Designing a nanobody against fluoroacetyl-CoA thioesterase

A tryptophan sits beside a phenylalanine on a helix of the target, a fluoroacetyl-CoA thioesterase from Planctomycetaceae, with a strand and several glutamines nearby. All structures and changes in binding described here are computed, and none is measured.

The target sequence is MQDQQPRIGAQHSISFQVESSQAITFSQEAEISVLSTPSLIWFLEQAALQFLQPWLDEKSISVGTHVDVEHLAPTPVGATVNCTAQLIFHDGPVYRFKVEAYAGDEKIAKGLHSRRIIQTSQLVRRLQALETKSRK

The starting nanobody is QVQLVESGGGLVQPRGSLRLSCAASGFTYPIQFMSWYRQAPGKEREMVSTISFRNNNKNYSDSVKGRFTISRDNAKNTVYLHMNSLKPEDTAVYYCNAYDNLRNPWGQGTQVTVSS

Predicted structure:
């Protein structure tokens, strides 16, 4: 039953522990590895993606269309990061989020992220067209 | 056909335990994550727990953290929700959801009732 819409101001959070595969190395001498900006952005997107899941029908998904994120502080491998997406705007298929991340009490990221709802059939047709071109 | 089938719901006394199962079939692309949601009468559907198939990362809502555990059977595309220390406020229909970058299917739900 999906006849309600998410409220402006509603939030969803995910947590993860920073792994070596998600890090970059600052200094080989000091062996300092910290969470990379691309990985941080990926988890911020996942928070927004997961926010939308209960509001979508089975034939729809969301895709990211805009990311504007400030990476405010380094976070070492092994630390736990909490990512939050808060809905701030919704117009038709477009949803816009305020995103933030924390390591403990320290804000390590803030920004904006937009997602667009699309029908899965549109994506499948596009992928099939690309596959056909590749086989020629 | 993509399908999710929940099982394991039932009537249980407070502080009791249940194990829910969700079996996934028919997926063409690798599943990215599977989640449990619940909905009590008159309330919005809320997230309970999610497990990433990519790296086995697990997330829980604050209301169940420490009491519920999500796990998967790597051989079967099946996830479990181990519910311990159940409370009357855990009474709800529990739904399974999966995501594979193309589909967002839901199961039919399984009723959990904590009486007393």
């Amino acid at each position: 039953m999906q006849d309600q819409q998410p409220r402006i101001g509603a939030q969803h959070s995910i947590s993860f522990q920073v792994e070596s595969s998600q890090a970059i190395t600052f200094s080989q001498e000091a062996e300092i590895s910290v969470l990379s900006t691309p990985s941080l952005i990926w988890f911020l997107e996942q928070a927004a993606l997961q926010f939308l899941q209960p509001w979508l029908d089975e034939k729809s998904i969301s895709v990211g269309t805009h990311v504007d994120v400030e990476h405010l502080a380094p976070t070492p491998v092994g630390a736990t990061v909490n990512c939050t997406a808060q809905l701030i705007f919704h117009d038709g298929p477009v949803y816009r989020f305020k995103v933030e991340a924390y390591a403990g009490d320290e804000k390590i990221a803030k920004g904006l992220h937009s997602r667009r709802i699309i029908q899965t059939s549109q994506l499948v047709r596009r992928l099939q067209a690309l596959e056909t071109k590749s086989r020629k | 056909q993509v399908q999710l089938v929940e099982s394991g719901g039932g009537l249980v006394q407070p502080r009791g335990s249940l194990r829910l199962s969700c079996a996934a079939s028919g997926f063409t692309y690798p599943i990215q994550f599977m989640s449990w949601y619940r909905q009590a009468p008159g309330k919005e559907r809320e997230m309970v727990s999610t497990i990433s198939f990519r790296n086995n990362n697990k997330n829980y809502s604050d209301s169940v953290k420490g009491r519920f555990t999500i796990s998967r059977d790597n051989a079967k595309n099946t996830v479990y929700l181990h519910m311990n220390s159940l409370k009357p406020e855990d009474t709800a229909v529990y739904y399974c959801n999966a995501y594979d970058n193309l589909r967002n299917p839901w199961g039919q739900g399984t009723q959990v009732t904590v009486s007393s």

Numbering runs sequentially along each chain, not by an antibody scheme. Every edit is to the nanobody, and each variant is compared with the working design, the best so far.

Does changing leucine 102 to aspartate make a better binder? No, it is predicted to bind worse. In CDR3, Leu102 rests against target Thr120 and hydrogen-bonds to it through the backbone. The variant has no reliable placement, perhaps because a short, charged side chain suits this largely hydrophobic spot poorly.

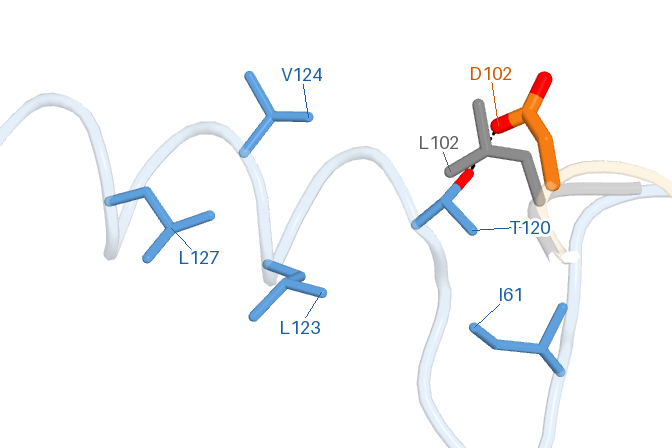
Leucine 102 to aspartate near target Ile61, Thr120 and Leu123, with the old side chain gray, the new one orange and target residues blue. Here and below, any dashes link polar atoms that lie close in one sampled model; the text follows the consensus of the predictions, so the two can differ.

How would tyrosine 29 to asparagine, threonine 50 to aspartate and asparagine 104 to arginine change the interaction? They would weaken it greatly, by prediction. Tyr29 has no stable contact and Thr50 only grazes target Gln50, but Asn104 hydrogen-bonds to target Gln53. Losing that grip may matter, though the edits are inseparable and the new pose is uncertain.

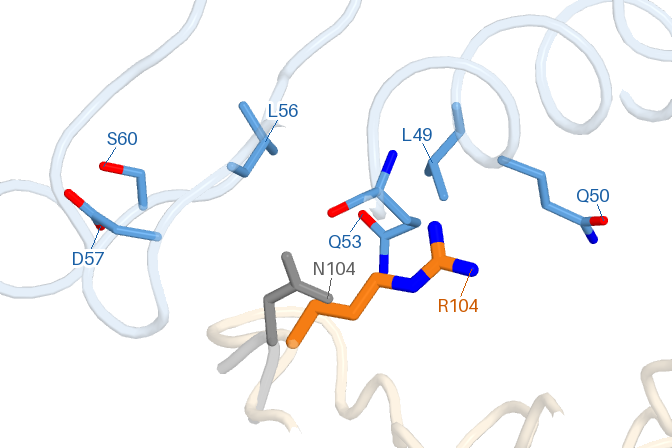
Asparagine 104 to arginine, overlaid on the earlier pose near target Gln53, Leu56 and Asp57.

Is asparagine 97 to arginine a gain, a loss or neutral? A predicted loss. Asn97, in CDR3, just reaches target Gln53. Arginine may be too long for the space, but no dependable pose shows this.

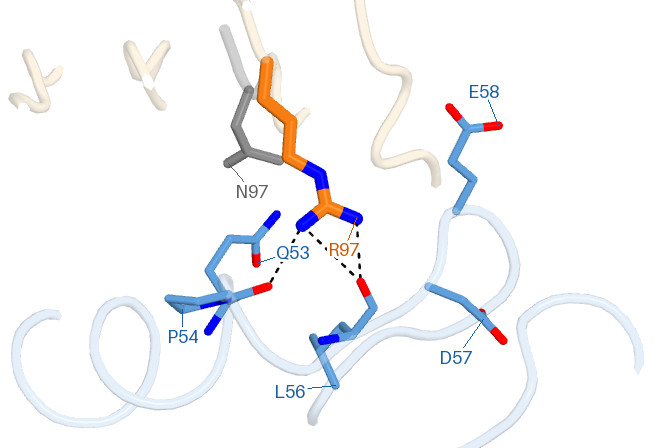
Asparagine 97 to arginine near target Gln53, Pro54 and Glu58.

Does proline 105 to tyrosine improve on the working design? No, modelled binding is worse. Pro105 lies against target Glu58, and the variant cannot be placed with confidence. Proline's rigid ring may help shape CDR3.

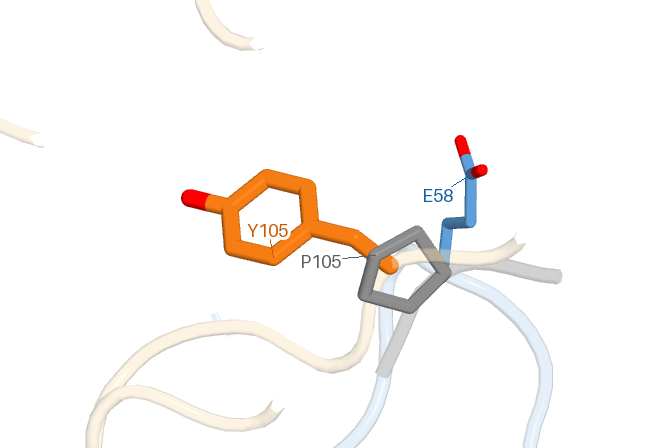
Proline 105 to tyrosine beside target Glu58.

What would leucine 102 to glutamine do to the interaction? It is expected to strengthen it. The backbone hydrogen bond to target Thr120 survives while the side-chain packing goes, so these contacts leave the gain unexplained. Gln102 enters the working design.

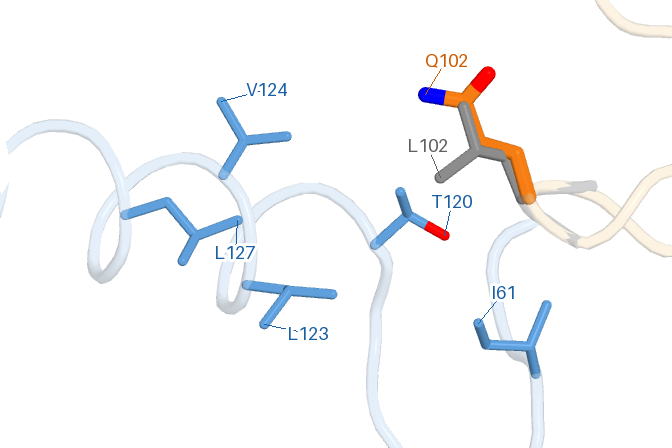
Leucine 102 to glutamine near target Thr120, Leu123 and Val124.

Do threonine 50 to serine, asparagine 59 to aspartate and asparagine 104 to glutamine add up to gain, loss or neither? A large predicted loss. Beforehand, Thr50 brushes target Gln50, Asn59 in CDR2 touches target Ile14 and bonds to the Ser15 backbone, and Asn104 bonds to target Gln53 and Glu58. No clear pose remains. Short hydrogen bonds may tolerate even modest changes in length or charge poorly.

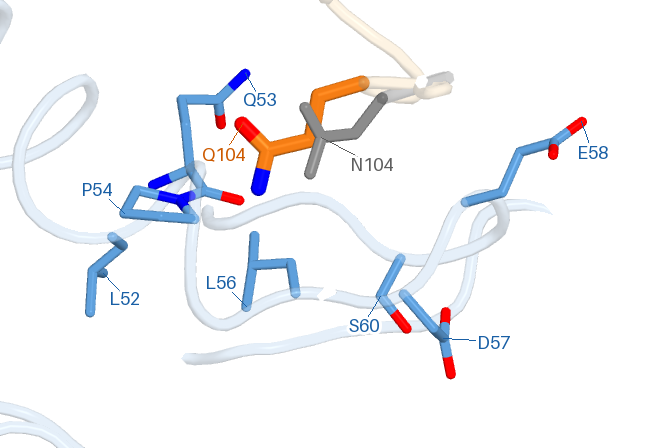
Asparagine 104 to glutamine, overlaid on the earlier pose near target Gln53, Asp57 and Glu58.

Is a variant with asparagine 59 to tyrosine, glutamine 102 to leucine and asparagine 104 to tyrosine a better binder? No, it is computed to be far worse. It undoes the Gln102 gain and puts bulky rings where small amides bond to target Ser15 and Gln53. With the pose unresolved, no single edit can be blamed.

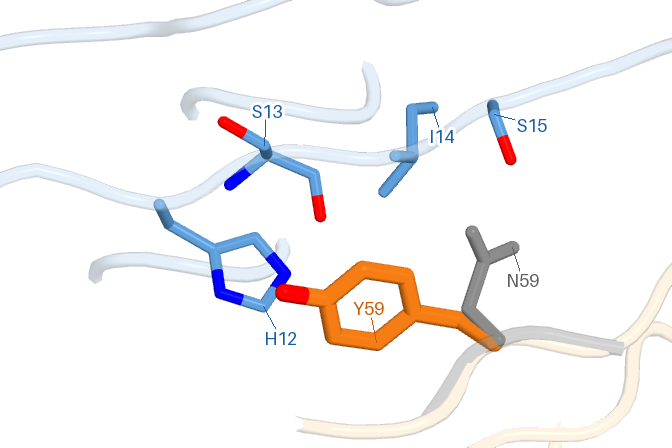
Asparagine 59 to tyrosine, overlaid on the earlier pose near target His12, Ile14 and Ser15.

How would proline 105 to tyrosine act now that Gln102 is present? It would weaken predicted binding sharply. Pro105 here only skims target Glu58, yet its replacement again leaves the placement uncertain, which suggests a role in loop shape.

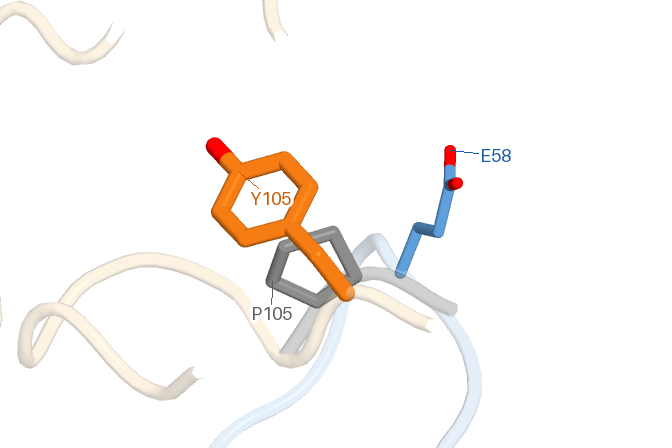
Proline 105 to tyrosine in the Gln102 background, beside target Glu58.

Are phenylalanine 33 to aspartate, asparagine 59 to threonine and asparagine 97 to methionine a gain, a loss or neutral? A modelled loss. Phe33, in CDR1, covers target Leu49, Gln50 and Gln53, a surface that a small carboxylate probably cannot fill. The contacts of Asn59 with the target strand and of Asn97 with target Gln53 are also at stake, and no trustworthy pose separates the effects.

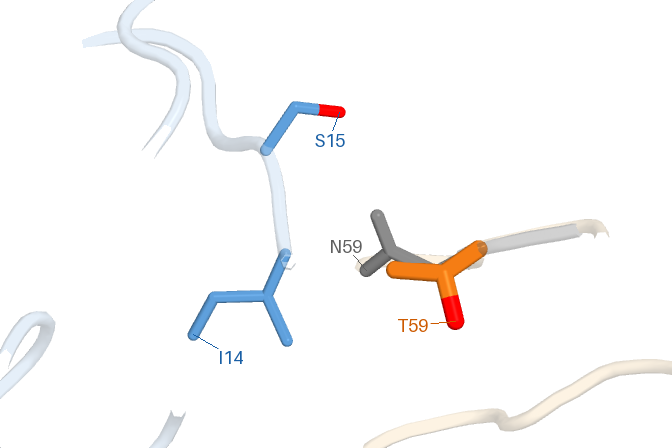
Asparagine 59 to threonine, overlaid on the earlier pose near target Ile14 and Ser15.

Do asparagine 56 to glycine, asparagine 59 to isoleucine and glutamine 102 to lysine yield a better binder? Yes, a far better one by prediction. Position 56 makes no lasting contact either way, and Lys102 keeps the backbone bond to target Thr120. Ile59 gives up the bond to target Ser15 and nestles among target Ile14, Trp42, Phe43 and Gln46, a mostly hydrophobic patch that plausibly prefers a nonpolar side chain.

The pose shifts too. Framework Tyr37 gains hydrogen bonds to target Gln50 and Met47 meets target Ile14, while Phe33 leaves target Gln50 and Gln53, and Arg45 loses its bond to target Gln2. No edit is isolated, and all three carry forward.

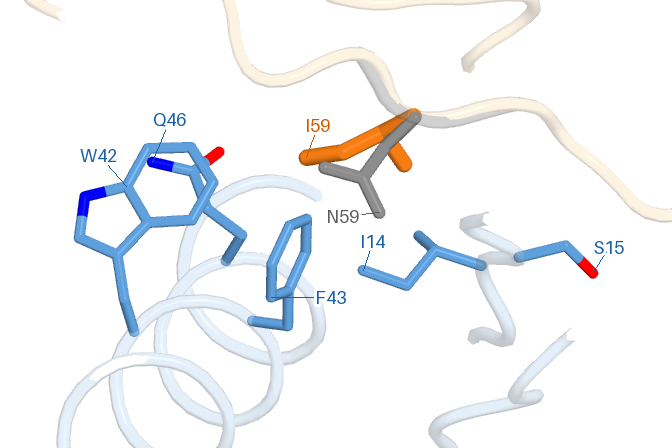
Asparagine 59 to isoleucine, with the old binder overlaid on the new pose near target Ile14, Trp42, Phe43 and Gln46.

What would lysine 58 to isoleucine, isoleucine 59 to asparagine and lysine 102 to leucine do? They are expected to weaken the interaction greatly. Ile58 retains only a faint contact with target Ser15, and Leu102 leans on target Thr120. Asn59 regains its bond to target Ser15 but abandons Trp42, Phe43 and Gln46. The pose moves, costing Tyr37 a bond to target Gln50. This supports, without proving, the value of filling the aromatic patch.

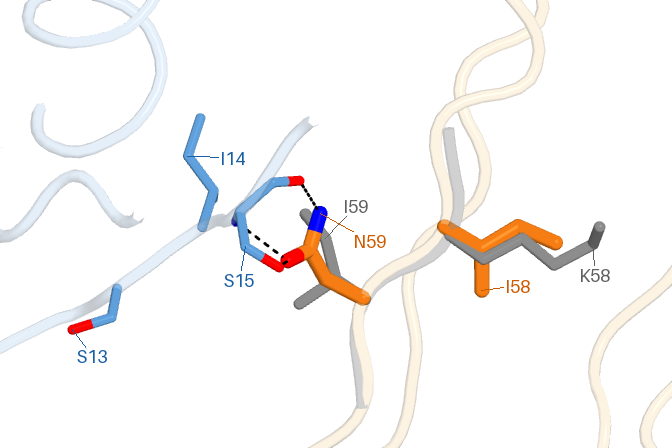
Isoleucine 59 to asparagine and lysine 58 to isoleucine, with the old binder overlaid on the new pose near target Ser13, Ile14 and Ser15.

Is isoleucine 59 to leucine a gain, a loss or neutral? About neutral in the prediction. Leucine meets the same target residues, Ile14, Trp42, Phe43 and Gln46, so nonpolar bulk seems to matter more than branching. The working design keeps Ile59.

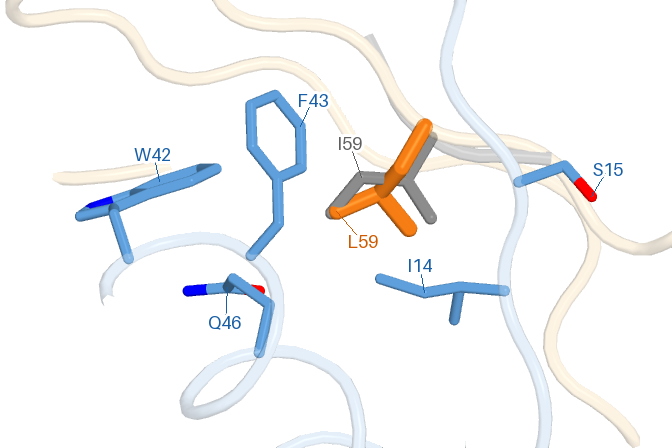
Isoleucine 59 to leucine near target Ile14, Trp42, Phe43 and Gln46.

Does combining threonine 50 to arginine, serine 52 to phenylalanine and tyrosine 99 to threonine improve binding? No, predicted binding is far worse. Phe52 adds target Gln46 to serine's contact with Trp42, but Arg50 loses threonine's hydrogen bond to target Gln50, and Thr99 lets go of target Ile61. The pose shifts and Tyr37 also loses target Gln50, perhaps because the larger CDR2 residues push the surfaces apart.

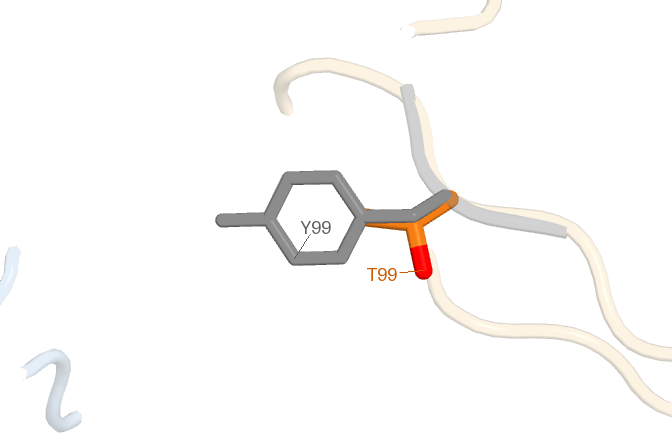
Tyrosine 99 to threonine, with the old binder overlaid on the new pose and no target residue close enough to draw.

How would tyrosine 29 to leucine, tyrosine 99 to asparagine and arginine 103 to tyrosine affect the interaction? They would strengthen it, according to the model. Position 29 stays out of steady contact, and Asn99 only grazes target Ile61, so the ring at 99 appears dispensable. Where Arg103 brushed target Glu58 and Ile61, Tyr103 lies against target Lys59, and Phe33 recovers target Gln53. A ring may suit lysine's long side chain better than another positive charge does, though no edit earns credit alone. All three join the working design.

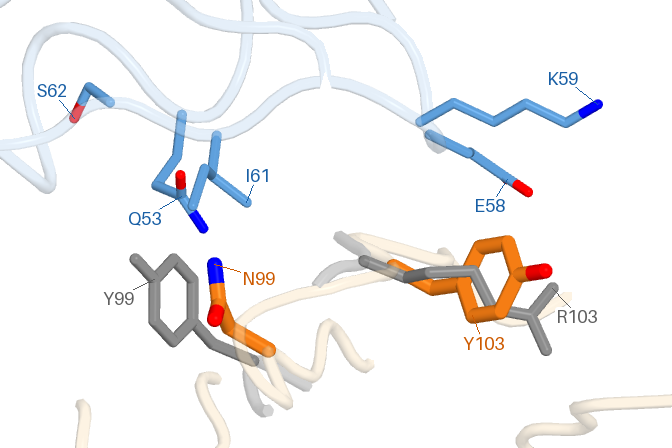
Tyrosine 99 to asparagine and arginine 103 to tyrosine near target Glu58, Lys59 and Ile61.

Do lysine 102 to tyrosine, asparagine 104 to tyrosine and proline 105 to glycine amount to gain, loss or neither? A large computed loss. Tyr102 trades target Thr120 for Leu123. Tyr104 bonds to the target backbone at Leu56 and Asp57 but loses asparagine's bonds to Gln53 and Glu58, and Gly105 makes no stable contact. Tyr103 and Trp106 also release target Lys59 and Glu58, respectively. The new contacts apparently cannot make up for the disrupted CDR3 network.

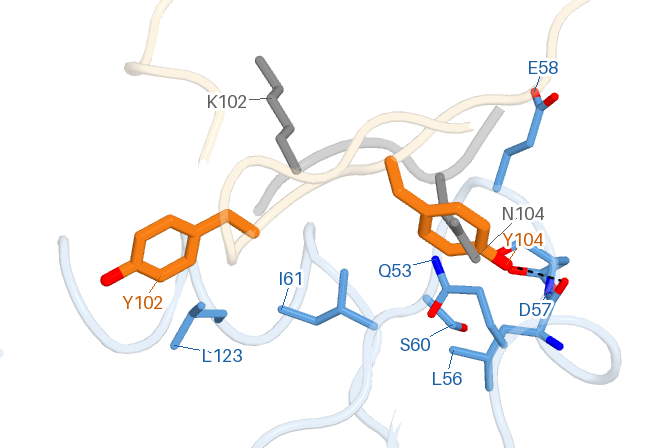
Asparagine 104 to tyrosine and lysine 102 to tyrosine near target Gln53, Leu56, Asp57, Glu58 and Leu123.

The best design overall carries Leu29, Gly56, Ile59, Asn99, Lys102 and Tyr103. It is predicted to bind far better than the start, with a confidently modelled interface.

Its sequence is QVQLVESGGGLVQPRGSLRLSCAASGFTLPIQFMSWYRQAPGKEREMVSTISFRNGNKIYSDSVKGRFTISRDNAKNTVYLHMNSLKPEDTAVYYCNANDNKYNPWGQGTQVTVSS

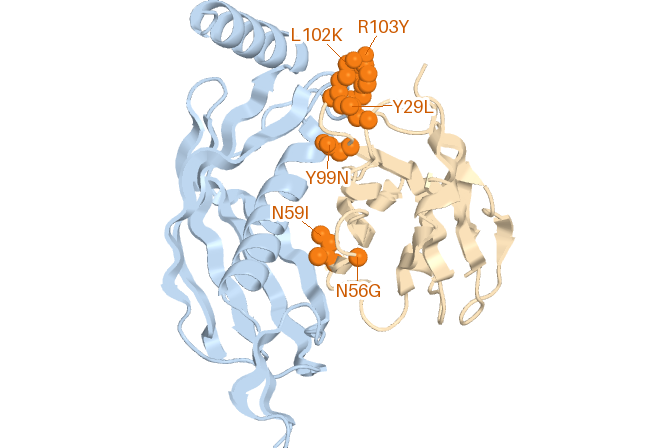
The final complex, with the target pale blue, the binder pale orange and side chains that differ from the start as orange spheres.

What does this target want from a binder? The predictions favor isoleucine or leucine at binder position 59, facing the target patch of Ile14, Trp42 and Phe43. They favor hydrogen-bonding partners for the target's glutamines, Tyr37 and Thr50 for Gln50, and Asn97 and Asn104 for Gln53, with the ring of Phe33 over target Leu49. In CDR3, they favor glutamine or lysine at 102 with its backbone bonded to target Thr120, Tyr103 against target Lys59, and proline at 105.

They disfavor aspartate at 102, arginine at 97 and tyrosine at 105, each tested alone. Every variant replacing Thr50 or Asn104 also does much worse in the predictions, though always alongside other edits, so those small polar residues look best left in place.